The antibody Fv discussed here covers a largely helical, acidic patch of bacterial 6-carboxy-5,6,7,8-tetrahydropterin synthase, where aspartates lie among histidines, a tryptophan and a methionine.

Target: MSLSTTSEIRVTRVVDFCAAHRYHSDALSEEENARLFGKCHRPHGHGHNYRLEVTVGGPVDPITGMVINLADLDRILREQVIDQLDHSFLNHDIDHFAAVVPTTENIVLWLVDMLEPVLGAIGVSLRHLRLHESDTLFAEVEL

Starting Fv: VH: EVQLVESGGGLVQPGGSLRLSCAASGYNIKHYKTNWVRQAPGKGLEWMGWIIAAGDAPIYADSVKGRFTFSLDTSKSTAYLQMNSLRAEDTAVYYCARIFHKRKFSYWGQGTLVTVSS VL: DIQMTQSPSSLSASVGDRVTITCKASQNIDWFLAWYQQKPGKAPKALIYSANSLESGVPYRFSGSGSGTDFTLTISSLQPEDFATYYCQQSYDKVYTFGQGTKVEIK

This is the structural model for those sequences.
């Protein structure tokens, strides 16, 4: 990797939300669902307090001294993440997750698709997401 | 900033075929159902079905099942409606829509007119 | 399919009137009901989701109520821009259905 003398600076914003989900796939029989997903397949679902770490990168603007305006980043995260996921039952409330098992991994992938174009449109790059399902379990992607 | 734009409408003879496009912008079409709804002149709204990139096959209303096919090209952010064996009663304005039942921000295109006339 | 029946089919009203439109489902749809407004030559515009929740930018004079099978759209004080056709729509089932519409006319 070749870097210019002006290095990219990364800024991380952390947001929290709660959501419920159930692990189920129509591509599997009920026996396969129960065996594979165990307690995560229980029909009434279960919930988590998620923590999302969003890392963006870009040059520091020489006039403002910022990589990204924090108010803009907070608005994007509110609109794309909080307003959609917070206090939701993912399988039922999010079209994508009616068909795709809402694992921590798949939620991260969905978040990349939601955030990357919006952040790119304002001149910064999404570099990393880490989604904590609990204090001891997270999924992440480097971009 | 979310926009849906239908295109491809026009005049077609009975028995003919036509493909409509629904170009989506401002969101990732892959993650949302794209609904097709039509409205015959002077009539109410008729839901035709929906498609989503992930999971099960598209859902079709009985009135169009077998004659109409939905498809997606997620790389072009576009949904398609292929209409075959068209009949006079298929004359309508055709809309694509992102419809939410539990969340804000349902969006509709402006529609494209299909006229089936002998 | 779940049938949605609106009443009345049409009504005439004056600016400032309270207008009530009802929608009945042929079976329980919980709260999975939306209301739309459509003006001539225009696409439908969503007003209400989840039976009683107002869409962004929709004036507070619009309200929705009901659950189960019986639902109501109310316009508390009709304005000139509210003369339109109104539709209910259920999303309880994978097969969505619209009501037949209610036309609200001047007079």
């Amino acid at each position: 990797m070749s870097l210019s003398t002006t290095s990219e600076i990364r800024v991380t914003r952390v947001v929290d939300f709660c959501a419920a989900h159930r692990y189920h796939s129509d591509a599997l029989s009920e026996e396969e669902n129960a065996r594979l997903f165990g307690k995560c397949h229980r029909p009434h679902g279960h919930g988590h307090n998620y923590r999302l770490e969003v890392t963006v990168g870009g040059p520091v603007d020489p006039i403002t001294g910022m990589v990204i305006n924090l108010a803009d980043l907070d608005r994007i995260l509110r609109e794309q993440v909080i307003d959609q996921l917070d206090h939701s039952f993912l399988n039922h409330d999010i079209d994508h997750f009616a068909a795709v098992v809402p694992t921590t991994e798949n939620i991260v992938l969905w978040l990349v698709d939601m955030l990357e174009p919006v952040l790119g449109a304002i001149g910064v790059s999404l570099r990393h997401l880490r989604l904590h399902e609990s204090d001891t379990l997270f999924a992440e992607v480097e971009l | 900033e979310v926009q849906l734009v239908e295109s491809g409408g026009g005049l077609v003879q009975p028995g003919g075929s036509l493909r409509l496009s629904c170009a989506a912008s401002g969101y990732n079409i892959k993650h949302y159902k794209t609904n097709w709804v039509r409205q015959a002149p002077g009539k109410g709204l008729e839901w035709m079905g929906w498609i989503i990139a992930a999971g099960d096959a598209p859902i079709y209303a009985d009135s169009v099942k077998g004659r109409f096919t939905f498809s997606l090209d997620t790389s072009k952010s576009t949904a398609y409606l292929q209409m075959n064996s068209l009949r006079a009663e298929d004359t309508a304005v055709y809309y694509c829509a992102r419809i939410f039942h539990k969340r804000k921000f349902s969006y509709w295109g402006q529609g494209t007119l299909v006229t089936v006339s002998s | 399919d779940i049938q949605m029946t609106q009443s009345p089919s049409s009504l005439s009203a004056s600016v400032g009137d309270r207008v009530t439109i009802t929608c009945k489902a042929s079976q329980n749809i919980d709260w999975f009901l939306a209301w739309y407004q459509q003006k001539p030559g225009k696409a439908p515009k969503a007003l209400i989701y989840s039976a009683n929740s107002l869409e962004s930018g929709v004036p507070y004079r619009f309200s929705g109520s009901g659950s189960g099978t019986d639902f109501t759209l109310t316009i508390s004080s009709l304005q000139p821009e509210d003369f339109a056709t109104y539709y209910c729509q259920q999303s309880y089932d994978k097969v969505y259905t619209f009501g037949q519409g209610t036309k609200v006319e001047i007079k």

All structures and outcomes below are computed predictions, with no experimental check. Numbering is sequential along each chain and follows no antibody scheme. Binder residues carry a VH or VL label, and unlabelled numbered residues belong to the target. The parent sequence is always the best design so far.

## Variant 1: VL Phe32 to Tyr

VL Phe32, in CDR-L1, rests against His92, and the mutation adds a hydroxyl to its ring. Predicted binding is improved, and this becomes the parent sequence.

The tyrosine stays on His92 and hydrogen bonds to Asp93. Nearby, CDR-H3 gains contacts with Gln84, Ser88 and Asp93, although VH Lys102 loses its salt bridge to Asp93. The likely benefit is a polar contact added without sacrificing packing.

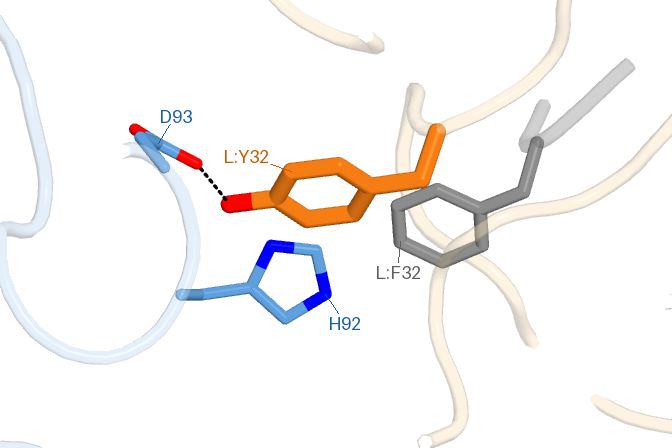
VL Phe32 to Tyr, with the old side chain in gray, the new one in orange, and target His92 and Asp93 in blue. Each close-up shows one of several predicted models, with close polar atoms joined by dashes; only those that persist from model to model count as bonds in the text.

## Variant 2: VH Ala57 to Arg and VH Arg103 to Lys

VH Ala57 in CDR-H2 has no stable contact, while VH Arg103 in CDR-H3 packs and hydrogen bonds with Gln84. The pair scores above the parent sequence, and both mutations are kept.

The new arginine finds no lasting partner, the lysine only grazes Asp83, and VH His31 trades its His96 and Trp110 contacts for Met114. These contacts do not explain the gain, though extra positive charge may suit the acidic surface.

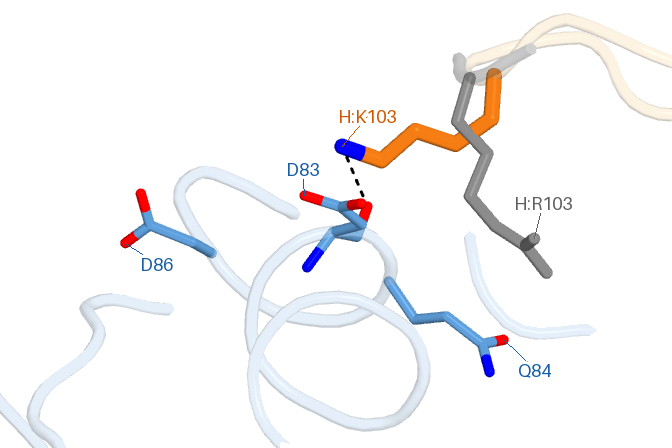
VH Arg103 to Lys beside target Asp83, Gln84 and Asp86.

## Variant 3: VH His31 to Arg and VH Lys103 to Arg

VH His31 in CDR-H1 lies against Asp113 and Met114, and VH Lys103 brushes Asp83. Predicted binding is essentially unchanged, so the parent sequence stays.

VH Arg31 forms a salt bridge with Asp113, bonds to its backbone and still touches Met114, while VH Arg103 hardly reaches Gln84. The new bridge may add little because VH Lys30 already pairs with that aspartate.

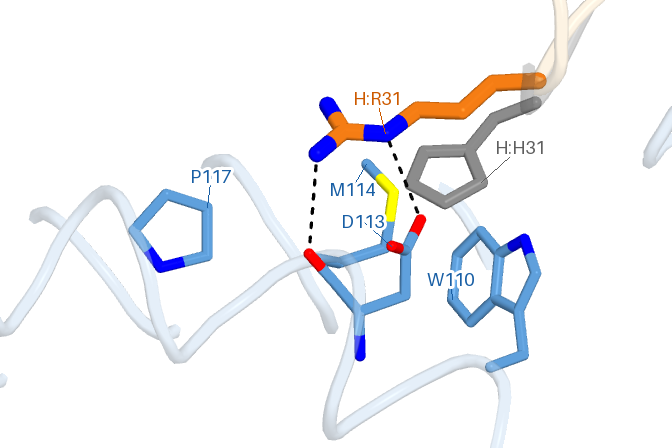
VH His31 to Arg with target Trp110, Asp113 and Met114.

## Variant 4: VH Lys30 to His and VH Gly55 to Tyr

VH Lys30 in CDR-H1 makes a salt bridge to Asp113, and VH Gly55 in CDR-H2 skims Ala99 and Val100. This variant ranks worse and is dropped.

VH His30 holds no steady contact. The tyrosine hydrogen bonds to Asp26 and packs against it and Ala99, and VH His31 gains contacts too. Losing the salt bridge plausibly outweighs these additions, but replacing a flexible glycine could carry its own cost.

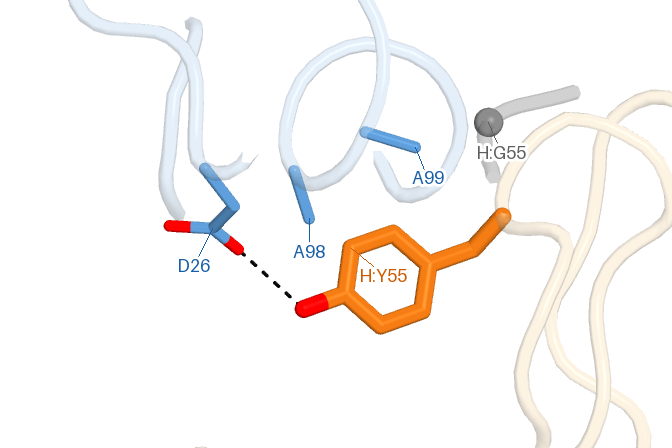
VH Gly55 to Tyr near target Asp26, Ala98 and Ala99.

## Variant 5: VH Tyr32 to Arg and VL Tyr32 to Glu

VH Tyr32 in CDR-H1 lightly touches Gln84, Asp95 and Met114, and VL Tyr32 sits on His92. Predicted binding is much weaker, and neither mutation is kept.

The Fv cannot be placed reliably, so there are no new contacts to interpret. A glutamate near Asp93 could be repelled, and losing either aromatic ring could also hurt.

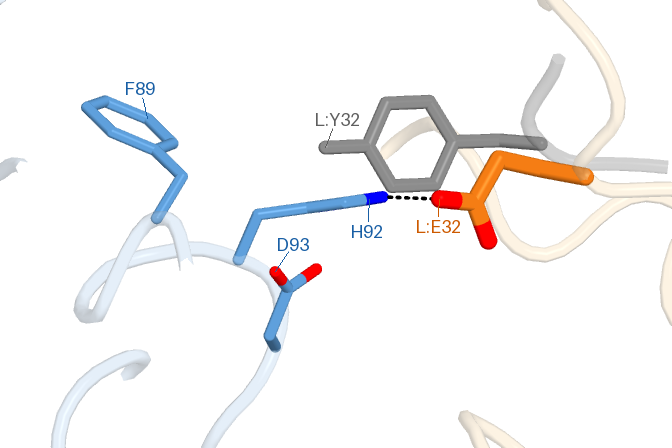
VL Tyr32 to Glu with target Phe89, His92 and Asp93.

## Variant 6: VH Trp50 to Val and VL Tyr32 to Asn

VH Trp50 in CDR-H2 just reaches Ala98, while VL Tyr32 provides packing against His92. The variant scores far below the parent sequence and is discarded.

Again, no dependable binding arrangement emerges. Both side chains shrink without changing charge, which suggests that bulk matters, either against His92 or in supporting the antibody's own loops.

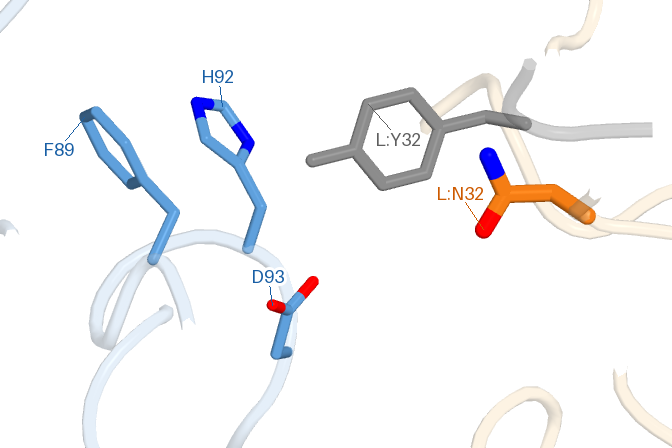
VL Tyr32 to Asn with target Phe89, His92 and Asp93.

## Variant 7: VH Lys102 to Arg

VH Lys102 in CDR-H3 hydrogen bonds to the Asp86 backbone and lies against Ser88 and Asp93. The mutation ranks about level with the parent sequence and is not adopted.

Arginine preserves those contacts and adds a salt bridge to Asp93. VL Tyr32 also recovers its hydrogen bond to Asp93, which comes and goes between models. The two cations probably do much the same job here.

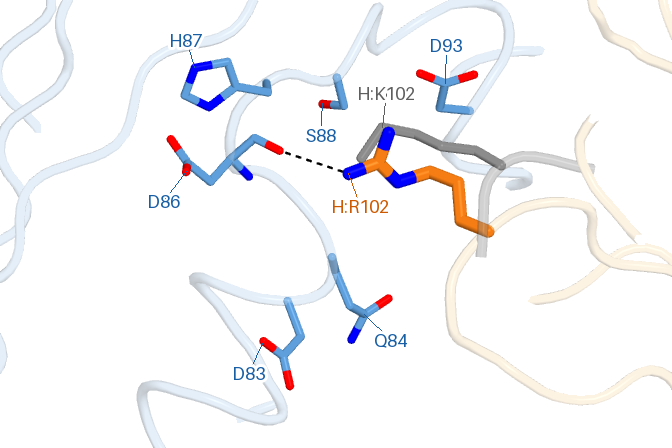
VH Lys102 to Arg among target Asp86, Ser88 and Asp93.

## Variant 8: VH Tyr32 to Asp and VL Tyr32 to Asp

The VH tyrosine sits at the edge of Gln84, Asp95 and Met114, and the VL tyrosine leans on His92. Replacing both is predicted to weaken binding sharply, so the parent sequence stands.

VH Asp32 lands close to the like charge of Asp95. VL Asp32 hydrogen bonds to His92 in place of packing, and VH Lys102 loses Asp86 and Ser88. Charge repulsion and lost packing are both likely contributors.

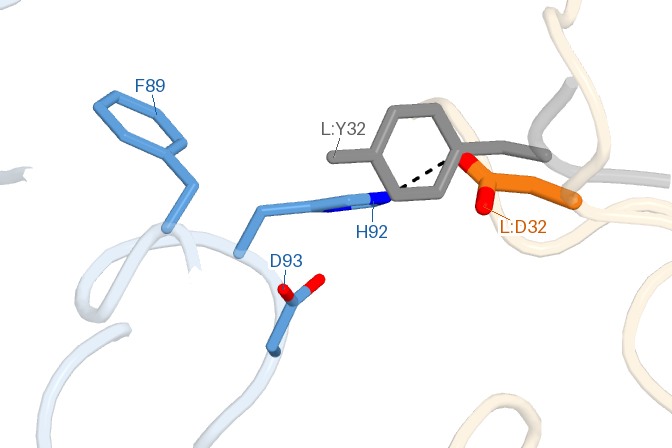
VL Tyr32 to Asp with target Phe89, His92 and Asp93.

## Variant 9: VH His31 to Phe and VL Tyr32 to Asn

In the parent sequence, VH His31 contacts Asp113 and Met114, and VL Tyr32 contacts His92. Predicted binding is greatly reduced, and the pair is set aside.

The phenylalanine fits against His96, Trp110 and Asp113 and makes a backbone hydrogen bond to His96. The asparagine has no stable partner, and VH Lys102 exchanges Asp86 and Ser88 for a salt bridge to Asp93. Both variants carrying VL Asn32 fall heavily, making it the likelier cause, though it is never tested alone.

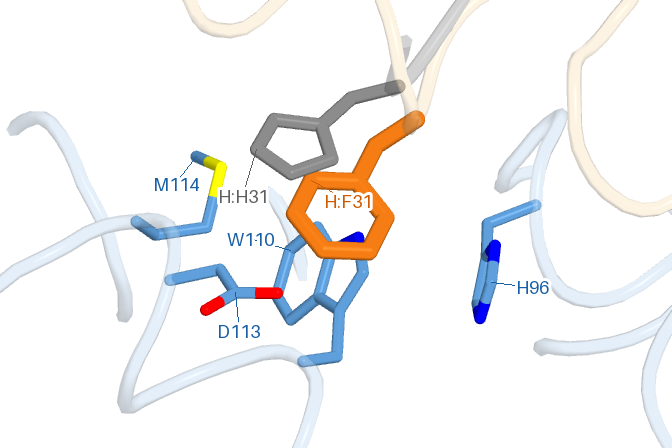
VH His31 to Phe with target His96, Trp110, Asp113 and Met114.

## Variant 10: VH Phe100 to Leu and VH Lys102 to Leu

Within CDR-H3, VH Phe100 grazes Asp95, while VH Lys102 engages Ser88, Asp93 and the Asp86 backbone. The double leucine ranks worse and is not carried forward.

VH Leu100 makes no lasting contact, and VH Leu102 keeps only Asp93. Gains elsewhere, including a bond from the VL Ser91 backbone to His92, do not compensate. Removing a positive charge from a loop facing aspartates is a reasonable explanation.

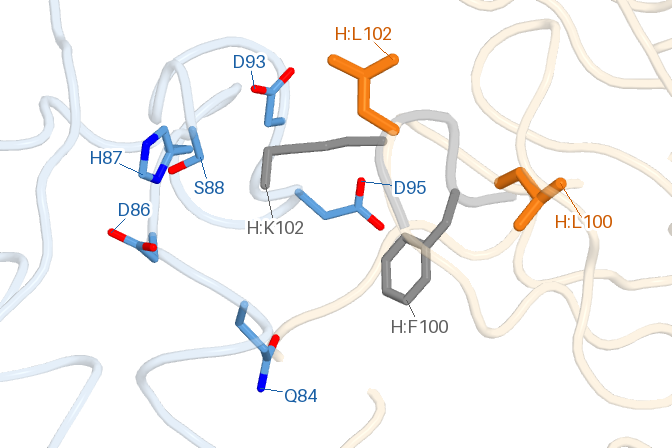
VH Phe100 to Leu and VH Lys102 to Leu near target Asp86, Ser88, Asp93 and Asp95.

## Variant 11: VH Phe100 to Arg

Here VH Phe100, with its marginal Asp95 contact, changes alone. Predicted binding is about the same, and the phenylalanine stays.

The arginine finds no steady partner, though neighbouring VH His101 gains packing with Asp93 and a hydrogen bond to Asp95. The ring appears dispensable, which points toward the lost lysine as the trouble in variant 10.

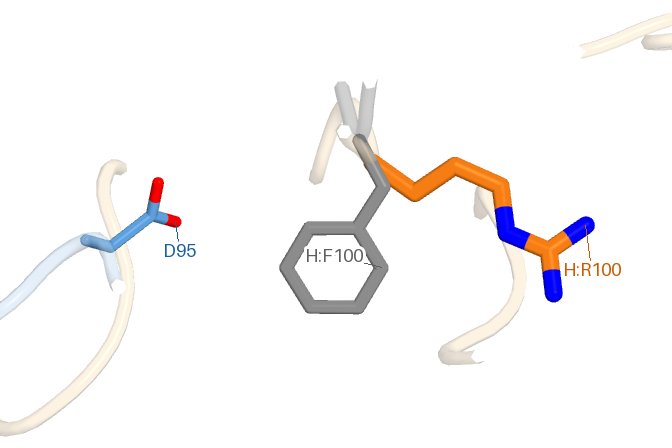
VH Phe100 to Arg beside target Asp95.

## Variant 12: VH Lys103 to Arg and VL Tyr32 to Met

VH Lys103 is only just in contact with Asp83, and VL Tyr32 rests on His92. The variant scores roughly even with the parent sequence, which is retained.

The arginine has no stable contact, but methionine maintains the His92 packing. VL Ser91 also bonds to His92, and VH Trp50 settles against Ala98. This suggests that a large side chain able to pack matters more at VL position 32 than a ring or hydroxyl specifically.

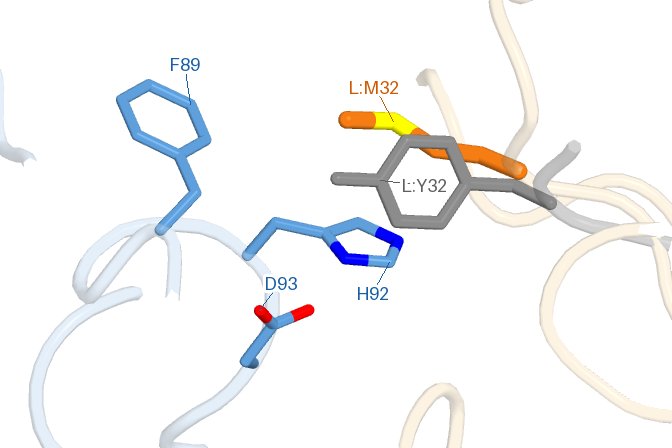
VL Tyr32 to Met with target Phe89, His92 and Asp93.

## Variant 13: VH Lys33 to Ile and VH Pro58 to Ala

VH Lys33 in CDR-H1 touches Asp95 and hydrogen bonds to it through the lysine's backbone. VH Pro58 in CDR-H2 has no regular contact. Predicted binding is stronger, and both mutations enter the parent sequence.

Isoleucine keeps both Asp95 interactions, and the alanine stays clear of the target. VH His31 regains Trp110 and its hydrogen bonds to His96, while VH Lys102 loses Ser88. The replaced lysine made no salt bridge, so its charge was apparently expendable. Either mutation may help the loops seat better.

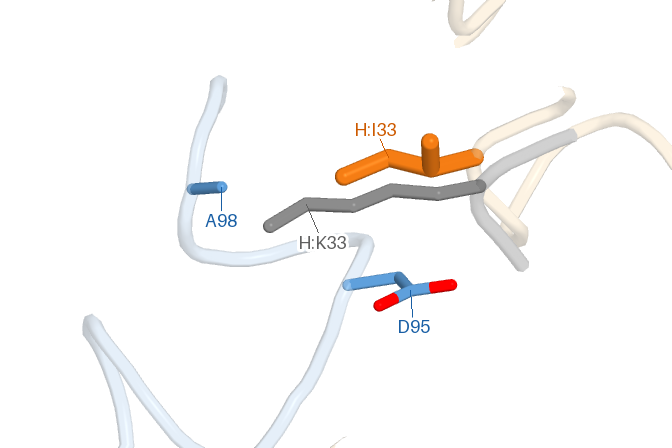
VH Lys33 to Ile with target Asp95 and Ala98.

## Variant 14: VH His101 to Lys and VH Lys102 to His

Both CDR-H3 residues touch Asp93. VH His101 also hydrogen bonds to Asp95, and VH Lys102 now bonds to the His87 backbone. Swapping them leaves predicted binding about unchanged, and the swap is not kept.

VH Lys101 forms a salt bridge with Asp95, packs against His92 and bonds to its backbone, while VH His102 retains only Asp93. Gains and losses may cancel, with the loop's charge preserved.

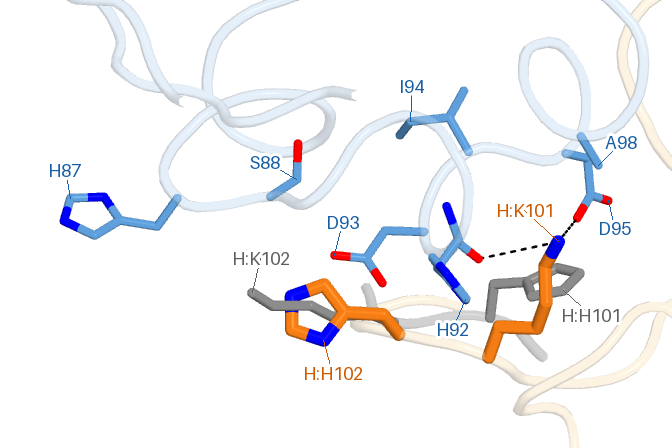
VH His101 to Lys and VH Lys102 to His among target His87, His92, Asp93 and Asp95.

## What the predictions favor

The best design is variant 13, which combines VL Phe32 to Tyr with VH Lys33 to Ile, VH Ala57 to Arg, VH Pro58 to Ala and VH Arg103 to Lys. It ranks far better than the start, and its interface is predicted with moderate confidence.

Final Fv: VH: EVQLVESGGGLVQPGGSLRLSCAASGYNIKHYITNWVRQAPGKGLEWMGWIIAAGDRAIYADSVKGRFTFSLDTSKSTAYLQMNSLRAEDTAVYYCARIFHKKKFSYWGQGTLVTVSS VL: DIQMTQSPSSLSASVGDRVTITCKASQNIDWYLAWYQQKPGKAPKALIYSANSLESGVPYRFSGSGSGTDFTLTISSLQPEDFATYYCQQSYDKVYTFGQGTKVEIK

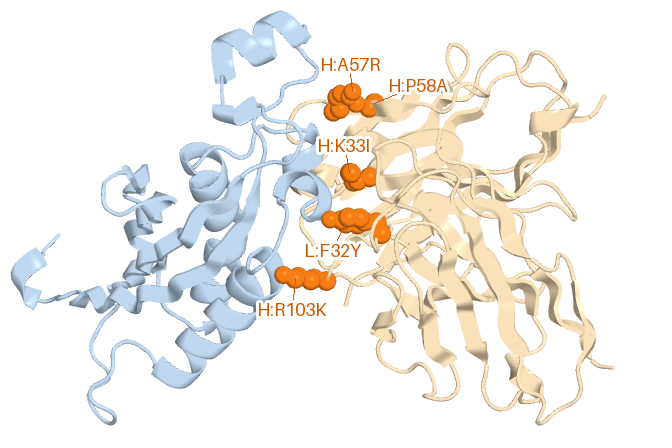
The final complex, with the target in pale blue, the binder in pale orange, and side chains that differ from the start as orange spheres.

The predictions favor a bulky, uncharged side chain at VL position 32 against His92, with tyrosine ahead of phenylalanine and methionine apparently tolerated. In CDR-H1, they favor VH Lys30 paired with Asp113, VH His31 against His96, Trp110, Asp113 and Met114, and a backbone bond to Asp95 from VH position 33, where isoleucine serves well. CDR-H3 seems to want a cation at VH position 101 or 102, near Asp93 and Asp95. In the final model, VH Arg57 and VL Lys94 also form salt bridges with Asp26.

The changes to avoid, all inferred from paired mutations, are acidic or small polar residues at VL position 32, charged replacements for VH Tyr32, and removal of the lysines facing Asp113 and Asp93 without a substitute charge. Extra salt bridges to aspartates that are already engaged bring no clear predicted gain.